Target, the LprI-like N-terminal domain of a gammaproteobacterial protein: MQANAKNKPMYKTITLCGMQKTMVKKSQCLDIVVENIDRELQTWVNNQTFALEELAIKTGRGSALSLFKRSQSAFIKYREDNCRWQYLAVSAGHTATIVYKKCYIMLAKNRIKELSHIEKE

Starting design, a 91-residue minibinder: GVEKAKAMFQYTKKMVAPFSEENQQIFFEILVLVDEQGDAFDAEAEIDNVSLFSKSEKLLAKKLSRKVRRDNSDDEKKILLELFEEELRKQ

The site is a helical stretch of the target from Arg39 to Glu54, together with Glu119 in a loop. Its two aromatic side chains, Trp44 and Phe50, lie among polar and charged neighbors. The binder meets it with helix 1, helix 4 and nearby loops.

All structures and binding effects here are computed rather than measured, and may be mistaken. Each trial is compared with the incumbent, the best design so far, and every substitution is in the binder.

## Trial 1

L60V, K63F and L64S alter helix 4. Leu60 lies against target Asn46 and Asn47, and Leu64 against target Phe50. Lys63 touches that ring too, hydrogen-bonds to target Asn47 and forms a salt bridge with target Glu119. Predicted affinity decreases sharply, and no reliable bound arrangement emerges. Packing and polar bonds probably both suffer, but the three effects cannot be separated.

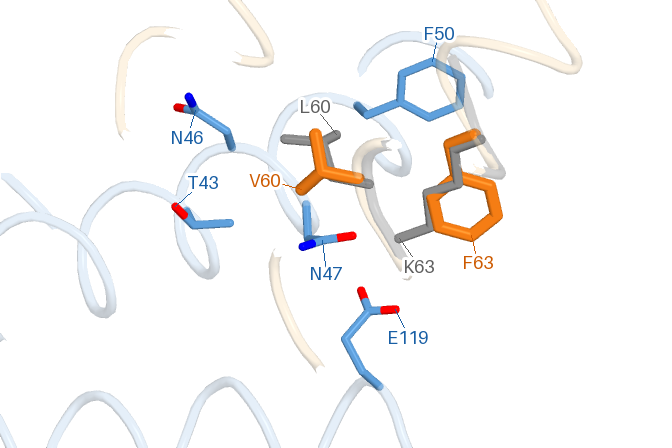
L60V and K63F overlaid on the earlier pose by target Asn47, Phe50 and Glu119, with old side chains gray, new ones orange and target residues blue. In every panel, a dashed line is a polar contact in that particular model; the text counts only contacts that most of the models share.

## Trial 2

K14S, S20T and E85L replace Lys14, which grazes target Asn46, Ser20, which grazes target Arg39, and Glu85, which has no lasting target contact. Predicted affinity is essentially unchanged, so the incumbent stays. Thr20, larger by a methyl group, now packs against target Arg39, while the other two remain peripheral.

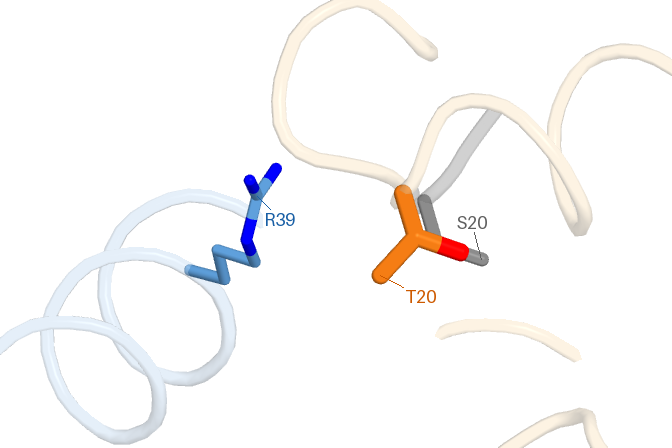
S20T beside target Arg39.

## Trial 3

L59F enlarges Leu59, which rests on target Trp44 from helix 4. It is expected neither to help nor to hurt, and is dropped. Phe59 reaches both Trp44 and Glu119 of the target, while binder Lys63 loses its hydrogen bond to the backbone of target Asn47. There seems to be room for a ring, but no net reward.

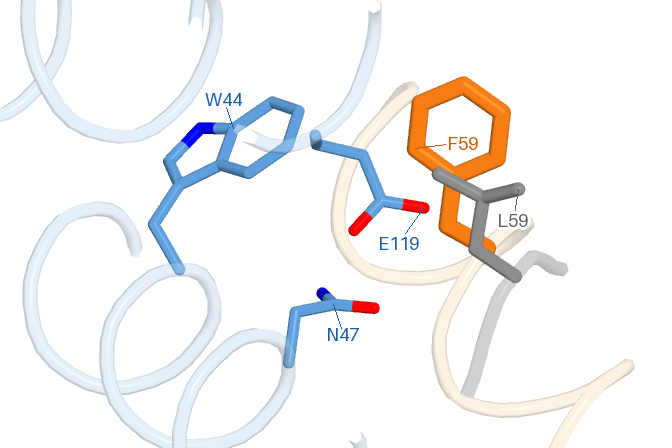
L59F with target Trp44, Asn47 and Glu119.

## Trial 4

Y11M, E22R and L60Q come together. Tyr11, in helix 1, packs against target Phe50 and hydrogen-bonds to target Glu53. Glu22 only brushes target Met1, and Leu60 sits on target Asn46 and Asn47. The set is predicted to diminish binding severely, leaving no trustworthy model of the complex. Losing the tyrosine and making position 60 polar are both plausible causes.

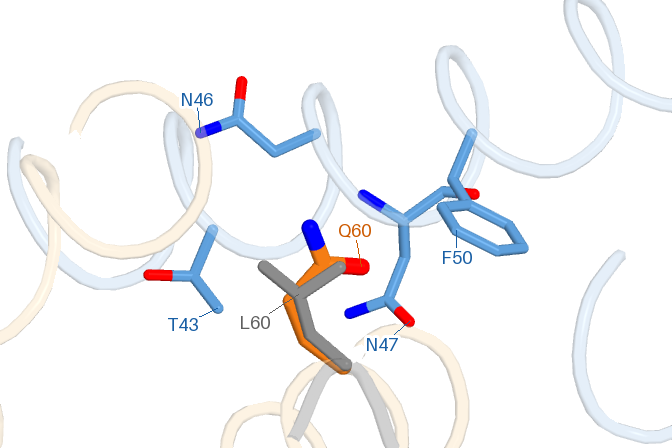
L60Q overlaid on the earlier pose, among target Thr43, Asn46, Asn47 and Phe50.

## Trial 5

K14D, P18G and R70K span both helices and a loop. Lys14 grazes target Asn46, Pro18 contacts target Gln42 and bonds through its backbone to target Arg39, and Arg70 pairs with target Glu54. The combination is expected to hurt and is discarded.

Asp14 stays marginal, Gly18 only skims the target, and Lys70 holds no steady contact despite keeping the charge. Binder Phe19 gains contact with target Thr43, but binder Ser54 loses its bond to target Glu40. A floppier loop or the missing salt bridge could be responsible.

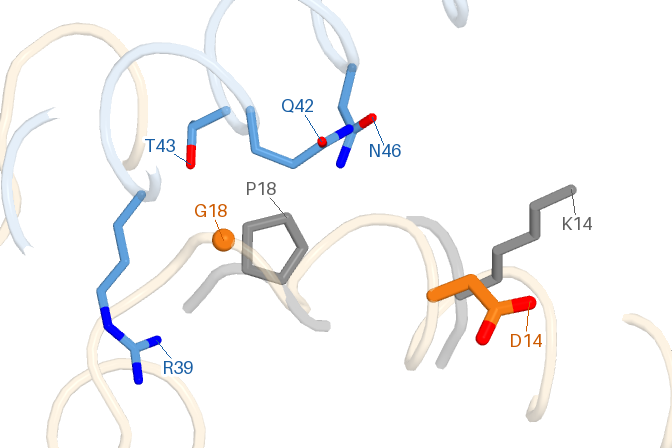
P18G and K14D near target Arg39, Gln42, Thr43 and Asn46.

## Trial 6

S56P falls in the first turn of helix 4. Ser56 hydrogen-bonds to target Glu40, packs against target Thr43 and Trp44, and makes a backbone bond to target Asn47. The substitution is predicted to boost binding, and this design becomes the incumbent.

Pro56 keeps the packing and the backbone bond, and binder Leu59 now reaches target Glu119. Hydrogen bonds are actually lost: those from binder positions 54 and 56 to target Glu40, and from Lys63 to the target Asn47 backbone. Proline suits the start of a helix, so it may stiffen this turn while offering a nonpolar ring to the tryptophan.

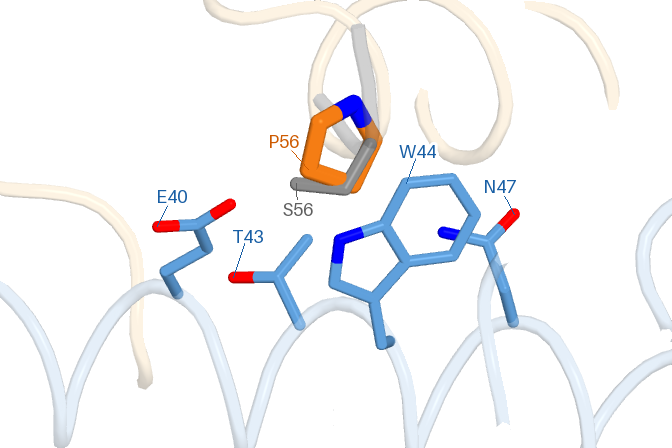
S56P with target Glu40, Thr43, Trp44 and Asn47.

## Trial 7

F19Q, S20D and E57Y replace Phe19, whose backbone bonds to target Arg39, and two residues that lightly touch the target, Ser20 at Arg39 and Glu57 at Thr43. Predicted affinity decreases, and none is kept.

Gln19 hydrogen-bonds to target Thr43, but binder residues 18 and 19 both lose their backbone bonds to target Arg39. Asp20 and Tyr57 stay marginal, and binder Asp71 comes near the like-charged target Glu54. The loop may have shifted out of its useful position.

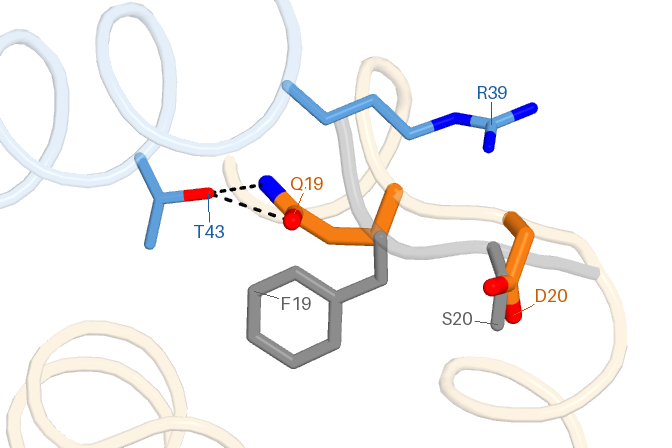
F19Q and S20D near target Arg39 and Thr43.

## Trial 8

K63F now appears alone, replacing the lysine that engages target Asn47, Phe50 and Glu119. It is expected to hurt greatly and is rejected. Phe63 still packs against target Phe50 but can form neither the hydrogen bond nor the salt bridge. An aromatic partner is apparently a poor exchange for the charged amine.

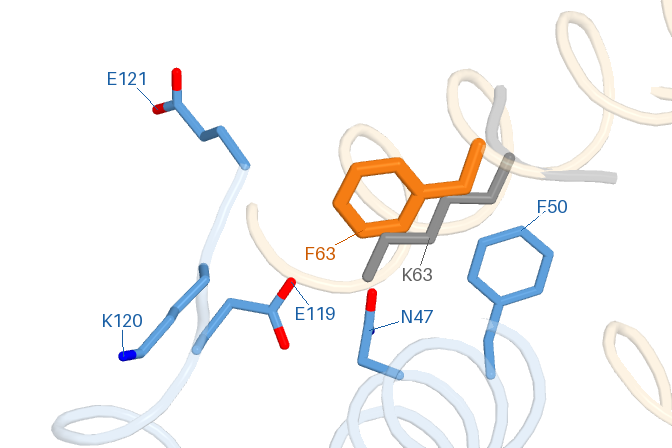
K63F with target Asn47, Phe50 and Glu119.

## Trial 9

S54N changes the loop before helix 4, where Ser54 no longer has a steady target contact. Predicted affinity holds level, and the incumbent stands. Asn54 merely brushes target Glu40, probably too lightly to matter.

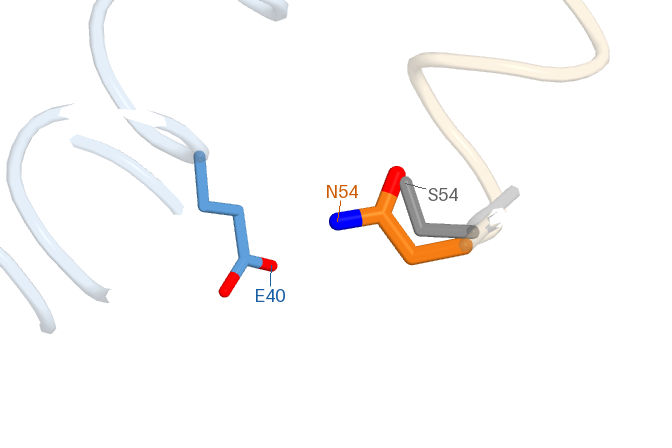
S54N beside target Glu40.

## Trial 10

Y11F, M15F and K67S alter three residues that pack around target Phe50. Tyr11 also contacts and hydrogen-bonds to target Glu53, Met15 engages target Asn46, and Lys67 pairs with target Glu54. Together they are predicted to diminish binding, so they are set aside.

All three new residues still touch target Phe50, and Phe15 adds target Thr49. However, Phe11 has no hydroxyl for target Glu53, and Ser67 no charge for target Glu54. Those polar losses may outweigh the added packing.

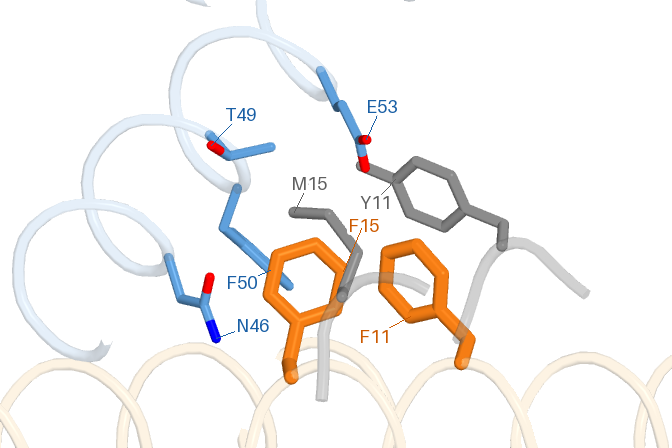
M15F and Y11F with target Asn46, Thr49, Phe50 and Glu53.

## Trial 11

L59V shortens Leu59, which now lies against target Trp44 and Glu119. Predicted affinity decreases, and leucine stays. Val59 leaves both partners for target Asn47, although binder Lys63 regains its bond to that residue's backbone. Since phenylalanine is tolerated here, the position probably needs enough length to reach the tryptophan.

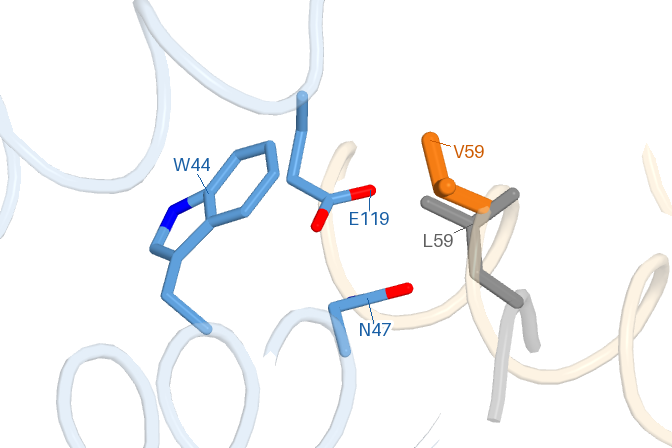
L59V with target Trp44, Asn47 and Glu119.

## Trial 12

L60S trims Leu60, which packs against target Asn46 and Asn47 and bonds to the latter through its backbone. A steep decrease in predicted affinity follows, and the variant is discarded. With no dependable pose, new contacts cannot be read. Leucine likely fills central space that serine leaves empty, and changing it may also have contributed in trials 1 and 4.

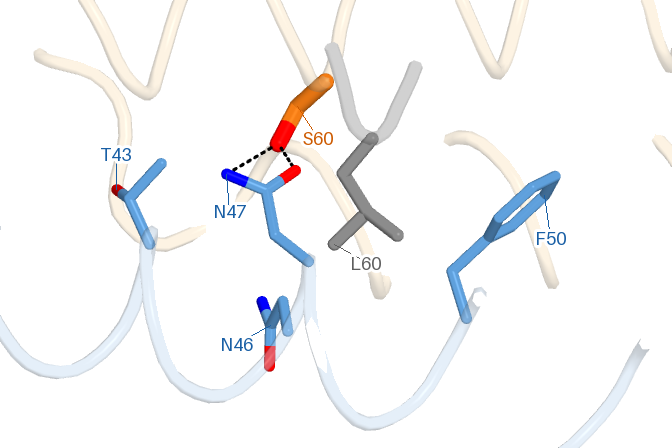
L60S among target Thr43, Asn46, Asn47 and Phe50.

## Trial 13

M15I puts a branched side chain in helix 1, where Met15 packs against target Asn46 and Phe50. This is expected to hurt and is not retained. Ile15 preserves the backbone bond to target Asn46 but loses both packing contacts, and binder Leu64 also parts from target Phe50. Isoleucine probably lacks methionine's reach.

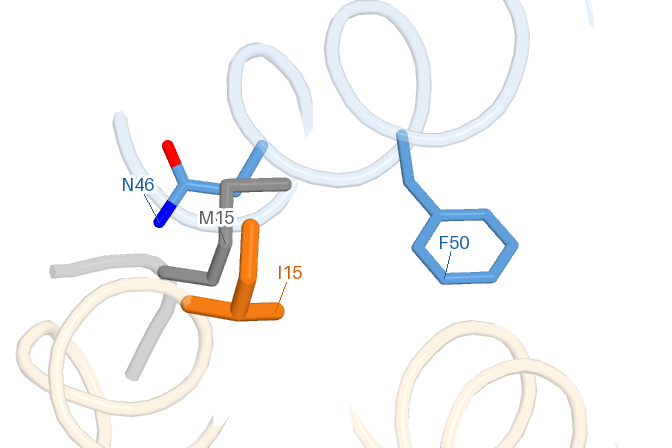
M15I with target Asn46 and Phe50.

## Trial 14

S73N replaces Ser73, a loop residue without stable target contact. No appreciable change in binding is predicted, so the incumbent remains. Asn73 finds no partner either, as expected outside the interface.

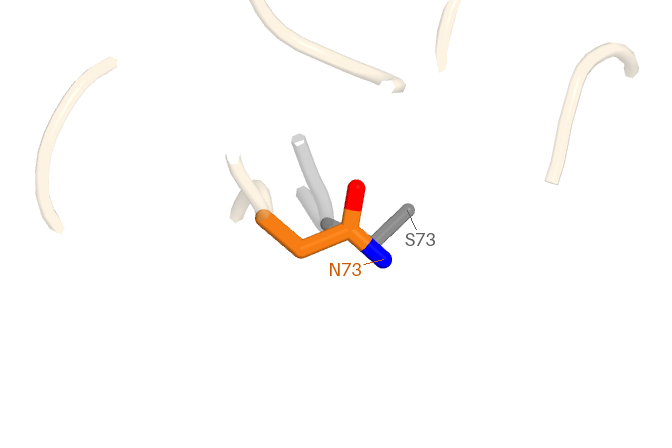
S73N, with no target residue close enough to draw.

## Trial 15

K63I places an aliphatic residue where Lys63 meets target Asn47, Phe50 and Glu119. It is predicted to diminish binding drastically, and lysine stays. Ile63 keeps only the contact with target Phe50, and binder Leu59 loses target Glu119. Two differently shaped hydrophobic residues now fare alike, which points to the lysine's polar bonds as the missing feature.

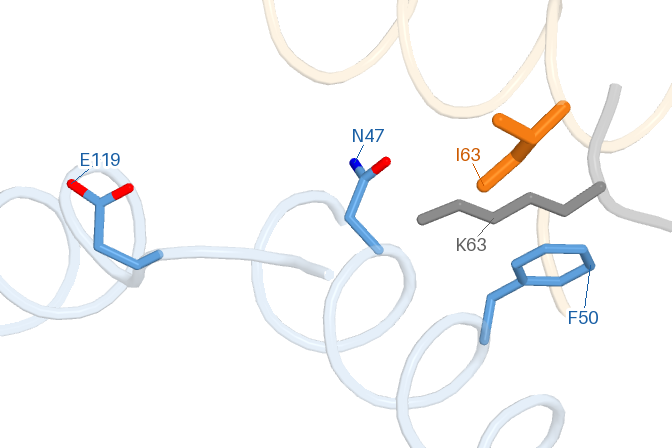
K63I with target Asn47, Phe50 and Glu119.

## Trial 16

P18L, E57Q and R70L remove Pro18, which contacts target Arg39 and Gln42, Glu57, which skims target Thr43, and Arg70, the partner of target Glu54. The trio is expected to hurt badly and is dropped. No credible bound structure results. As in trial 5, positions 18 and 70 change together, so either or both could matter.

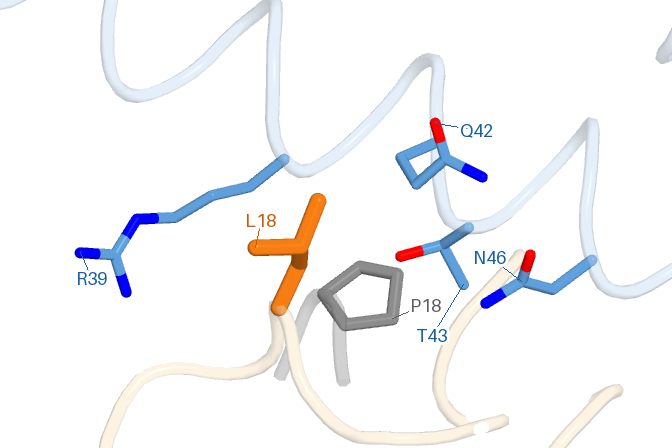
P18L near target Arg39, Gln42, Thr43 and Asn46.

## Trial 17

L64F enlarges Leu64, which rests on target Phe50. Predicted affinity decreases, leaving the incumbent in place. Phe64 keeps that contact, while binder Met15 gains target Thr49 and binder Leu60 gains target Phe50. Binder Asp71 also approaches target Glu54. The ring may nudge the interface toward this repulsion, though the contacts do not settle the cause.

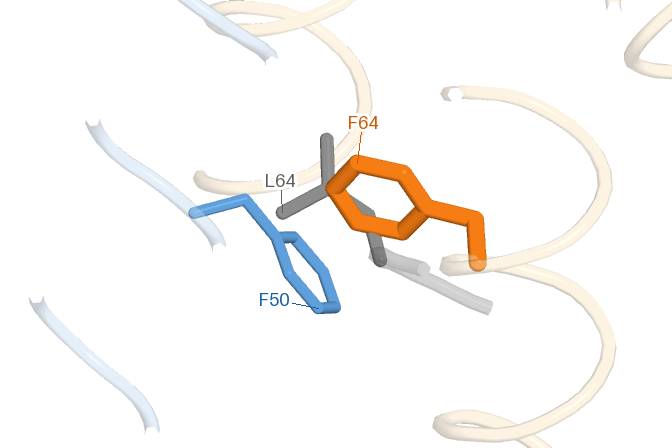
L64F beside target Phe50.

## Trial 18

S20T, S54N and K55E are combined. Ser20 grazes target Arg39, Ser54 has no steady partner, and Lys55 lies against target Trp44 at the start of helix 4. The set is expected to help, and all three enter the incumbent.

Thr20 and binder Pro18 now pack against target Arg39, Asn54 brushes target Glu40, and Glu55 keeps the contact with target Trp44. A negative charge often stabilizes the start of a helix, which could contribute. S20T and S54N each appeared in a neutral trial, but K55E is never tested alone, so the gain belongs to the combination.

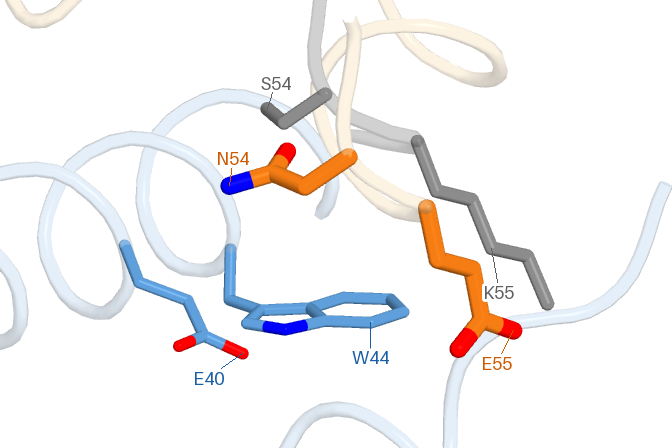
K55E and S54N with target Glu40 and Trp44.

## The resulting design

The best design overall carries S20T, S54N, K55E and S56P. Its interface is modelled with confidence, and its predicted affinity increases over the start.

Final sequence: GVEKAKAMFQYTKKMVAPFTEENQQIFFEILVLVDEQGDAFDAEAEIDNVSLFNEPEKLLAKKLSRKVRRDNSDDEKKILLELFEEELRKQ

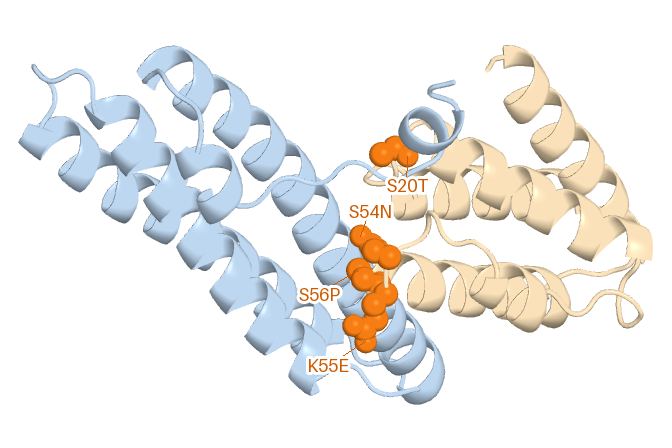
The final complex, with the target pale blue, the binder pale orange and side chains that differ from the start as orange spheres.

## What the target wants

The predictions favor a center built on binder Leu60, against target Asn46 and Asn47, and binder Lys63, bridging target Asn47 and Glu119. Around target Phe50 they favor the long, flexible Met15 and the moderately sized Leu64. Near target Trp44 they favor proline at binder position 56 and leucine or phenylalanine at 59.

Evidence at the edges comes from combined substitutions and is less certain. It supports keeping binder Tyr11 for target Glu53, binder Lys67 and Arg70 for target Glu54, and the Pro18–Phe19 backbone against target Arg39, with Thr20, Asn54 and Glu55 adopted as a set.

The predictions argue against a small polar residue at binder position 60, hydrophobic replacements at 63, β-branched side chains at 15 or 59, and a bulky ring at 64. Added packing is not expected to make up for losing the bonds to this target's glutamates at positions 53, 54 and 119.